User: What is the target?

Advisor: It is uS15, a protein of the small ribosomal subunit, from Pseudothermotoga lettingae.

User: Here is the target sequence: MNQEEKKKIIEQFRINEKDTGSAEVQVAILTARIRHLTEHLKAHPKDFHSRRGLMKMVGRRRKLLRYLRKSNPESYKSLIEKLNLRG

And the starting minibinder: DEQEIIVAVELILVKVIDEAEYRGDFEFVDKIKNLMKFVWENSGKNFSELKEELKKQLEEIFEEYPEYEEYKEEIEEVLQ

In silico complex, binder last:
């Protein structure tokens, strides 16, 4: 994922003007990285480093989503809809 | 080849996790995450044994969650 793409995601999902690392922003960045890596792995199935990275990102996103659901259910609901996590 | 099949399974499991998180089926997410870990840890081992154990675990997990049956079928198709 390039810096322009990351910057657009931060602007789209930040919870205020000063937000650079909230759970919402982190989940959005992880979701984009997971999707990008998924497409990469379709073409490069033997890239074992990337496969391990995919597992780590999925785990971290799960942890953040669990936290966000408990701490701010309204933000969680909005985030899930914006990301369209439904495959 | 075997690694292409394994990666295809892993990618379907990511789709399942996304759907389950969207629906709020968080216990199921945890079960699928554990299954994905199992596949990763055993991806370099005997493929026939991995395939049989994976089919067994799929039956056990998806029996409790019939709303995801289409994903189980997609995985089993890849494993043919």
């Amino acid at each position: 994922m390039n810096q322009e793409e990351k910057k657009k995601i931060i602007e789209q999902f930040r919870i205020n003007e000063k937000d650079t690392g909230s759970a919402e922003v982190q989940v959005a960045i992880l979701t984009a990285r997971i999707r990008h890596l998924t497409e990469h792995l379709k073409a490069h199935p033997k890239d074992f480093h990337s496969r391990r990275g995919l597992m780590k990102m999925v785990g971290r996103r799960r942890k953040l989503l669990r936290y966000l659901r408990k701490s701010n259910p309204e933000s969680y609901k909005s985030l899930i809809e914006k990301l369209n996590l439904r495959g | 080849d075997e690694q292409e099949i394994i990666v295809a399974v892993e990618l379907i499991l990511v789709k399942v996790i996304d759907e389950a998180e969207y629906r709020g089926d968080f216990e199921f997410v945890d079960k699928i995450k554990n299954l994905m870990k199992f596949v990763w840890e055993n991806s370099g081992k005997n493929f026939s044994e991995l395939k049989e154990e994976l089919k067994k675990q799929l039956e056990e997990i998806f029996e409790e969650y019939p709303e995801y049956e289409e994903y189980k079928e997609e995985i089993e198709e890849v494993l043919q």

What is the site like?

Advisor: It is mostly helical. The target's hydrophobic L54, M55 and V58 lie among its basic R51, R52, R61 and R62, with loops around P45 and L85 to G87. The binder meets it mainly through helices 1 and 2. All structures and binding outcomes here are computed predictions, with no experimental backing.

User: What would you expect V7W+D18Q to do to binding strength?

Advisor: Probably weaken it greatly. In helix 1, V7 rests against target P45 and R51, while D18 forms a salt bridge with target R61. The mutant has no reliable predicted pose. Tryptophan may be too bulky, and glutamine lacks the charge, but their effects cannot be separated. The starting design remains the baseline, the best so far.

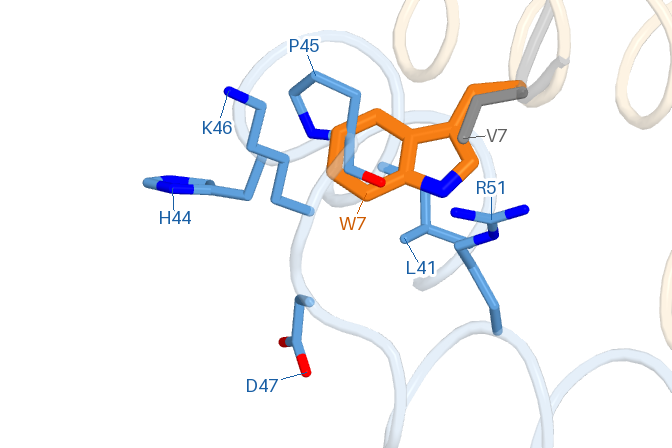
V7W overlaid on the baseline's pose near target P45 and R51, with the old side chain gray, the new one orange and target residues blue. Throughout, dashed lines are the polar contacts of just the one model drawn; the text counts only contacts that most of the models share.

User: Would you expect F26M+W40D to destabilise the complex?

Advisor: Yes, severe destabilisation is predicted. In helix 2, F26 lies against target R69 and Y76, and W40 covers target F48, R51, R52 and M55. The mutant cannot be placed with confidence. Losing both aromatic rings may cost more packing than this particular baseline can spare.

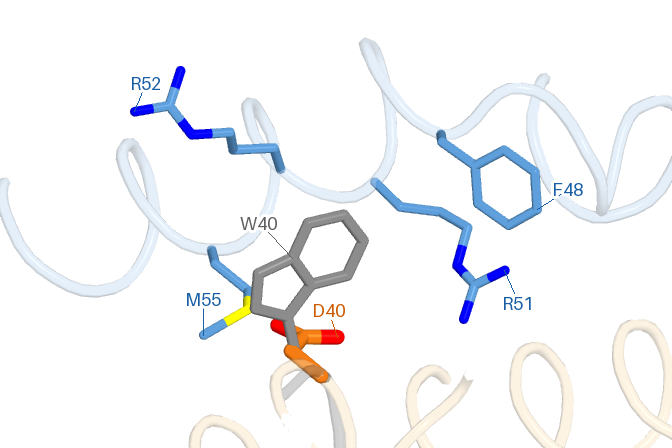
W40D overlaid on the baseline's pose, with target F48, R51, R52 and M55.

User: True or false: relative to the baseline, Q3E+K15R would favor binding.

Advisor: True, by prediction. In helix 1, E3 still touches target F48 but loses glutamine's hydrogen bond to target R51. R15 reaches target G87, whereas K15 has no steady partner. Binder E19 and S43 also gain hydrogen bonds to the target's G87 backbone and R51, respectively. Better anchoring of the target's tail may explain the gain. Both edits enter the baseline.

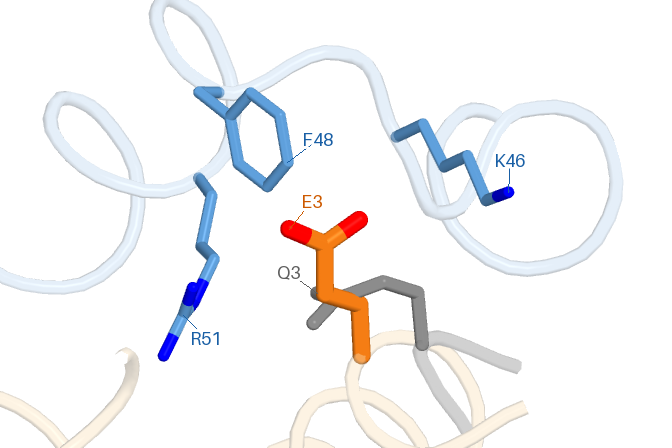
Q3E beside target K46, F48 and R51.

User: What should I17R+E19D do to binding, if anything?

Advisor: It is expected to weaken it sharply. In helix 1, I17 grazes target V58, and E19 hydrogen-bonds to the target's G87 backbone. No dependable pose emerges. Arginine may put charge against a hydrophobic patch, and the shorter aspartate may not reach the tail.

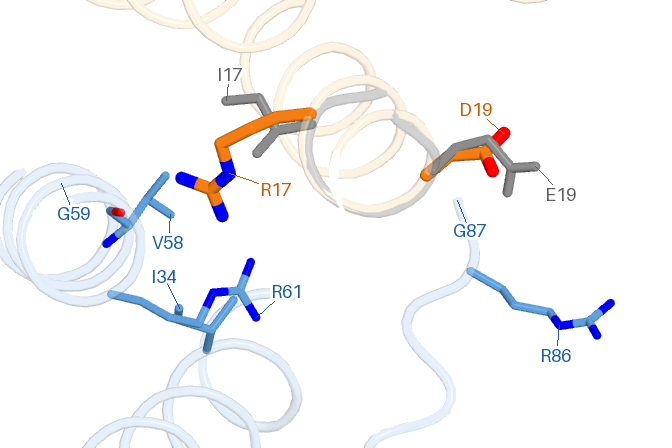
I17R+E19D overlaid on the baseline's pose, with target V58, R61, R86 and G87.

User: Would D30L+S43F destabilise the complex?

Advisor: Yes, greatly, according to the prediction. D30 in helix 2 forms salt bridges with target R62 and R66, and the binder's loop residue S43 hydrogen-bonds to target R51. The mutant's placement is uncertain, but neither hydrophobic replacement can make those bonds, which plausibly explains the loss.

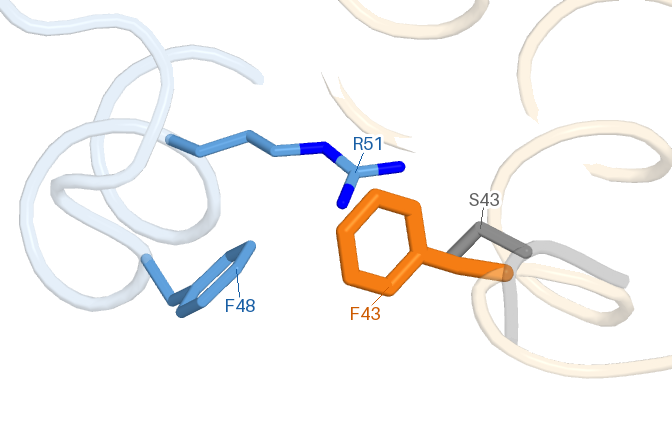
S43F overlaid on the baseline's pose, with target F48 and R51.

User: True or false: K33Q+W40Y would favor binding.

Advisor: True, and the predicted gain is large. In helix 2, Q33 keeps lysine's contact with target R62, and Y40 keeps tryptophan's contacts with target R51, R52 and M55. Binder M36 now reaches target V58, and binder Y71 hydrogen-bonds to the target's G87 backbone. Removing a positive charge beside an arginine may ease repulsion, though neither edit can be credited alone. Both join the baseline.

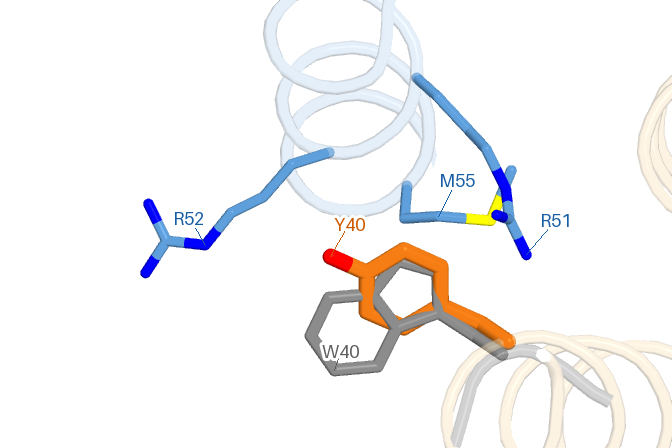
W40Y beside target R51, R52 and M55.

User: How would you expect E19Q+V29W to affect binding strength?

Advisor: Weaker binding is predicted. Binder E19 has a salt bridge to target R86 and a hydrogen bond to the target's G87 backbone, while Q19 merely leans on R86. In helix 2, W29 touches target R62 as valine does. The looser hold on the tail seems the likelier cause.

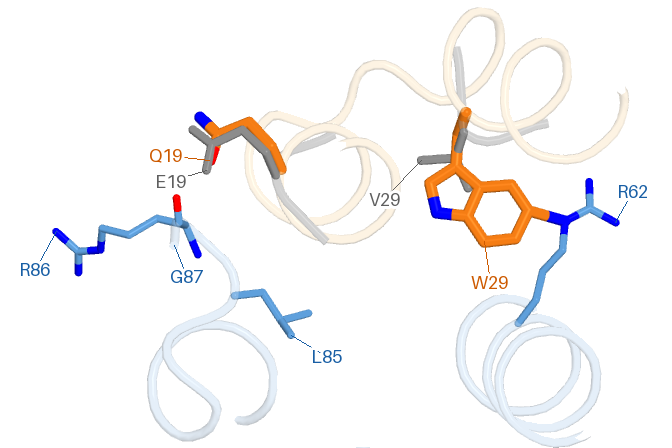
E19Q+V29W with target R62, R86 and G87.

User: Would you expect D18N+M36Y to destabilise the complex?

Advisor: No, predicted stability stays about the same. Binder N18 trades the salt bridge with target R61 for a hydrogen bond and still touches target L85. In helix 2, Y36 keeps methionine's contacts with target M55 and V58, adding a hydrogen bond to the M55 backbone. With no clear gain, neither edit is kept.

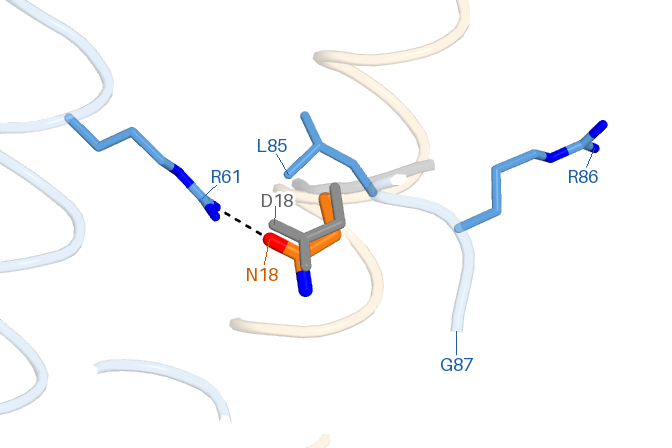
D18N beside target R61 and L85.

User: True or false: E21V+M36F would favor binding.

Advisor: False; modelled binding is essentially unaffected. In helix 1, V21 keeps glutamate's contact with target L65, loses target L85, and has a backbone hydrogen bond to target Y76. Binder F36 adds target L54 to methionine's contacts. Small packing gains and losses may cancel.

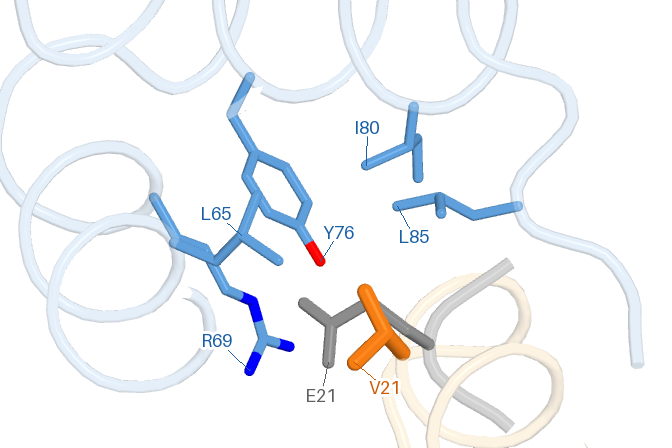
E21V among target L65, Y76 and L85.

User: What would L11Q+D18V do to binding strength?

Advisor: The prediction is much weaker binding. In helix 1, L11 sits against target T38, L41 and K42; glutamine loses L41 but hydrogen-bonds to the T38 backbone. Binder V18 keeps target L85 but loses the salt bridge to target R61, and binder E19 loses its own to target R86. Unlike asparagine, valine offers that first arginine no polar partner, which may contribute.

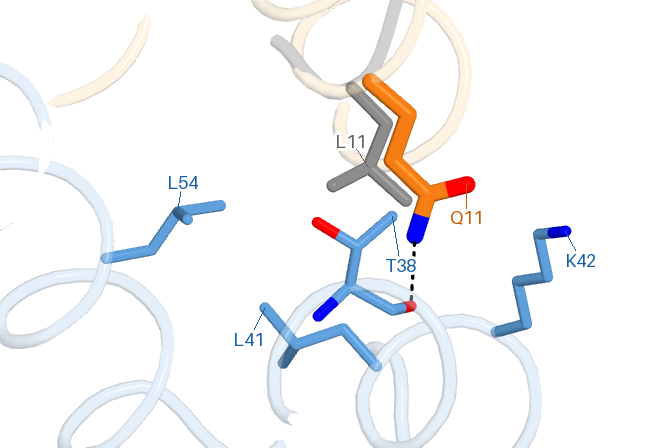
L11Q beside target T38, L41 and K42.

User: Would D18F+E21V destabilise the complex?

Advisor: Yes, it is predicted to be less stable. Binder F18 contacts target I34, R61 and L85 but cannot keep the salt bridge, and binder V21 again loses target L85. Since E21V is tolerated alongside M36F, suspicion falls on D18F: extra packing apparently cannot replace a polar bond to the arginine.

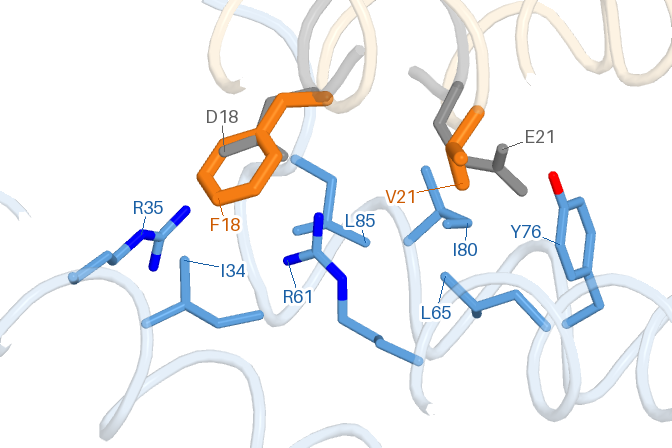
D18F+E21V with target I34, R61, L65, Y76 and L85.

User: True or false: F26M+Y40D would favor binding.

Advisor: False; expected binding hardly changes. Binder M26 keeps target R69 and swaps target Y76 for R66. Binder D40 replaces tyrosine's packing against target R51 and R52 with salt bridges, still touching target M55. The same two residues fare badly in the starting design, so tolerance seems to depend on the rest of the binder.

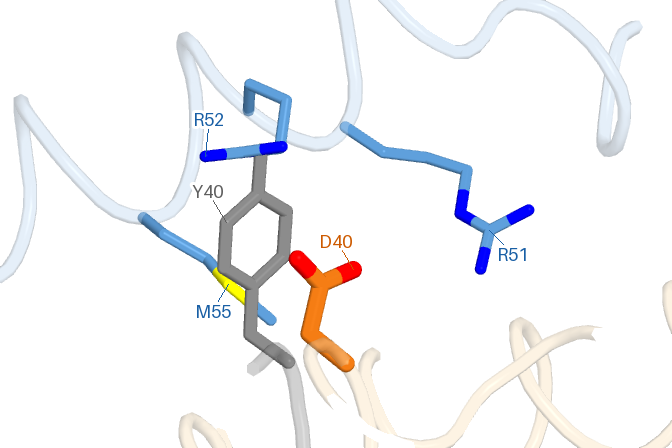
Y40D beside target R51, R52 and M55.

User: What would you expect I6F+L11A to do to binding?

Advisor: Next to nothing, by prediction. Position 6 in helix 1 only brushes target R51 with either side chain. Binder A11 gives up most of leucine's packing, just skimming target T38 and K42. Binder E3 gains a salt bridge to target R51, which may compensate.

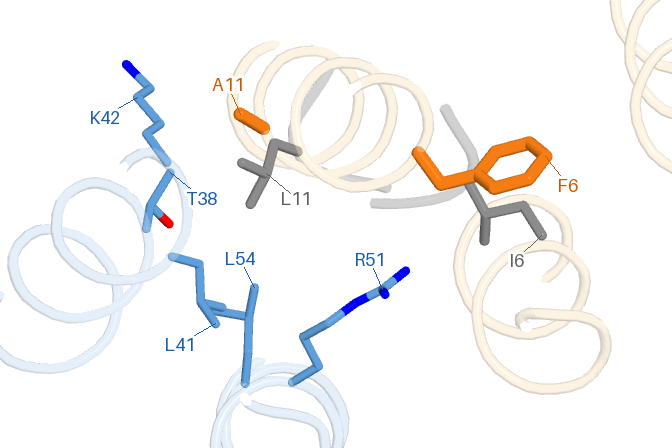
I6F+L11A with target T38, L41, K42 and R51.

User: Would V7S+Q33Y destabilise the complex?

Advisor: No, computed stability is much the same. Binder S7 keeps valine's contact with target P45 and hydrogen-bonds to its backbone. Binder Y33 extends beyond target R62 to M55, V58 and G59, bonding to the M55 backbone. Binder M36 loses target V58, however, so packing may simply be redistributed.

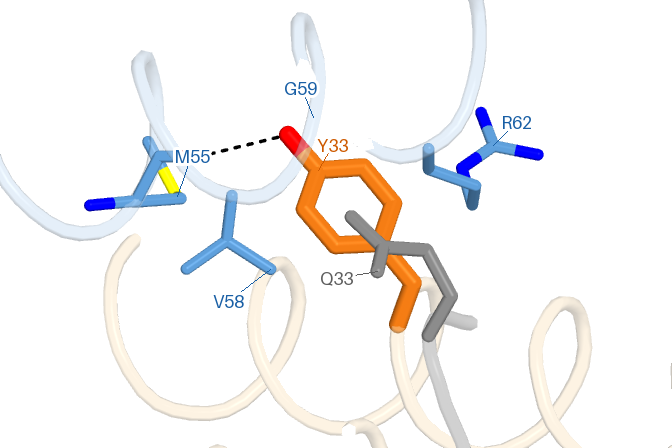
Q33Y beside target M55, V58, G59 and R62.

User: True or false: R15D+D30Y would favor binding.

Advisor: False; it is predicted to disfavor binding strongly. Binder R15 touches target G87, and binder D30 pairs with target R62. The mutant finds no convincing pose. Tyrosine cannot form that salt bridge, and aspartate may be repelled by the carboxylate ending the target chain.

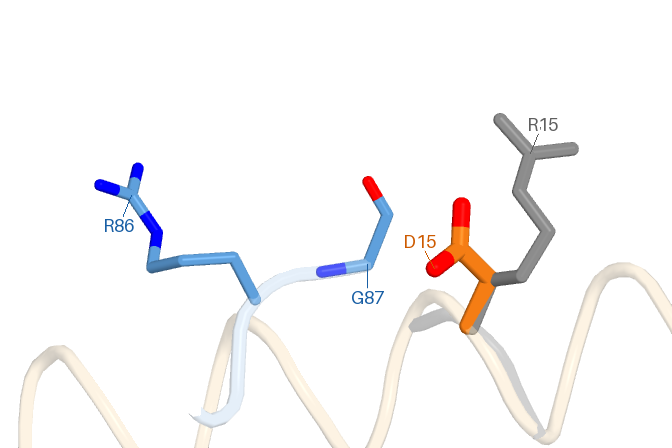
R15D overlaid on the baseline's pose, with target R86 and G87.

User: What should D18N+M36F do to binding strength?

Advisor: Little change is expected. Binder N18 again hydrogen-bonds to target R61 in place of the salt bridge, and binder F36 adds target L54 to M55 and V58. This suggests that a short polar side chain can serve at binder position 18 even without a charge.

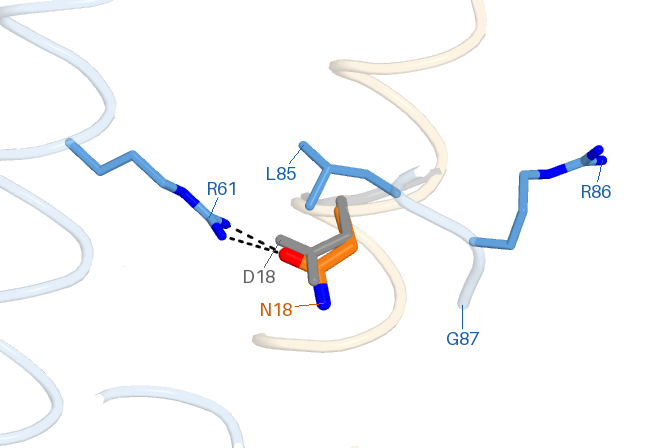
D18N with target R61, L85, R86 and G87.

User: Would you expect R15K+F26M to destabilise the complex?

Advisor: No, modelled stability is about level. Binder K15 loses arginine's contact with target G87, and binder M26 lies against target R66 and R69 instead of R69 and Y76. Neither lost contact appears essential in this baseline.

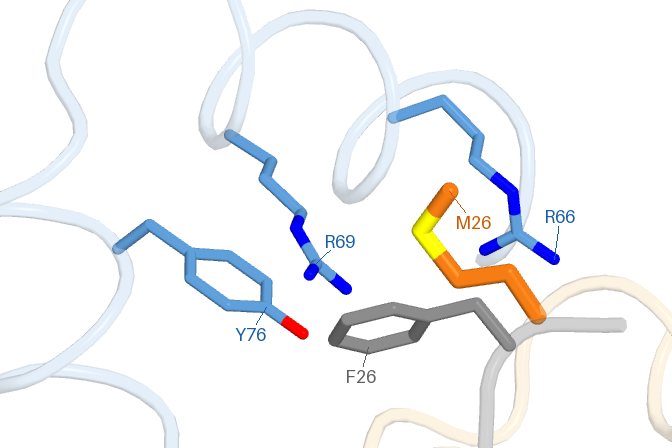
F26M beside target R66, R69 and Y76.

User: True or false: Y22K+E77K would favor binding.

Advisor: False; it is expected to disfavor binding. In helix 1, Y22 nestles against target I80, L85 and R86, whereas lysine touches only target N84. The salt bridge from binder E19 to target R86 also goes. Position 77 in helix 4 has no steady target contact either way, so the lost ring is the likelier cause.

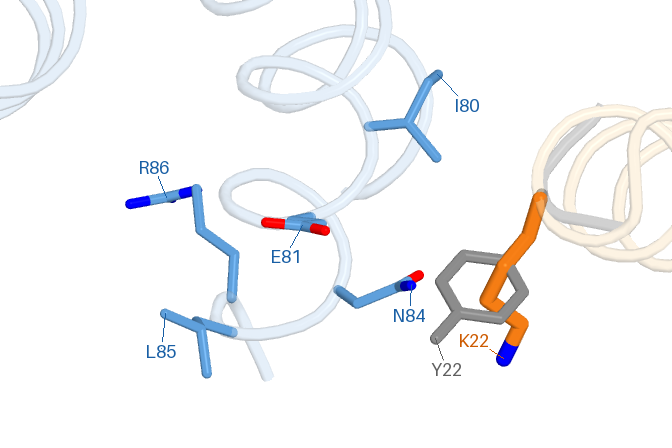
Y22K among target I80, N84, L85 and R86.

User: Which design is best overall?

Advisor: The one carrying Q3E+K15R+K33Q+W40Y, which has a confidently modelled interface and is predicted to bind far better than the start.

Its sequence is: DEEEIIVAVELILVRVIDEAEYRGDFEFVDKIQNLMKFVYENSGKNFSELKEELKKQLEEIFEEYPEYEEYKEEIEEVLQ

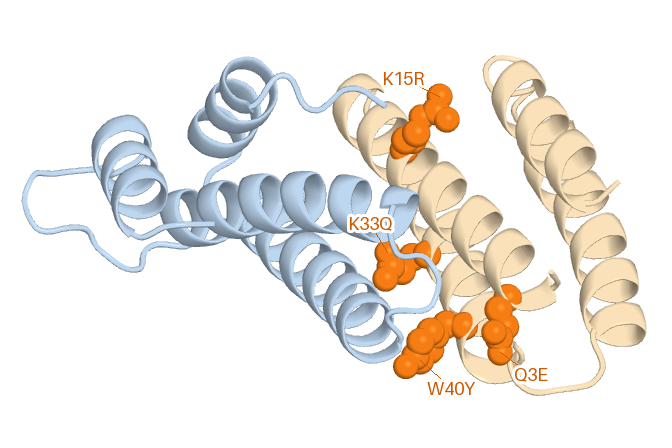
The whole final complex, with the target pale blue, the binder pale orange and the side chains that differ from the start as orange spheres.

User: What does this target want from a binder?

Advisor: The predictions favor acidic and polar side chains facing the target's arginines, around a hydrophobic middle. Because the edits come in pairs, lessons about single positions are inferences.

On the binder, they favor aspartate or asparagine at 18 for target R61, glutamate at 19 for target R86 and G87, aspartate at 30 for target R62, and tyrosine at 22 against target I80 and L85. Binder position 36 covers target M55 and V58 about equally well as methionine, phenylalanine or tyrosine. The largest gain comes with the binder's neutral Q33 and Y40 together, though that improved design also tolerates Y33 or D40.

The predictions argue against hydrophobic replacements at binder positions 18 and 30, shortening or neutralising E19, and positive charge at 17, 22 and perhaps 33. Extra contacts alone, as with larger rings at 33 or 36, bring no clear predicted gain.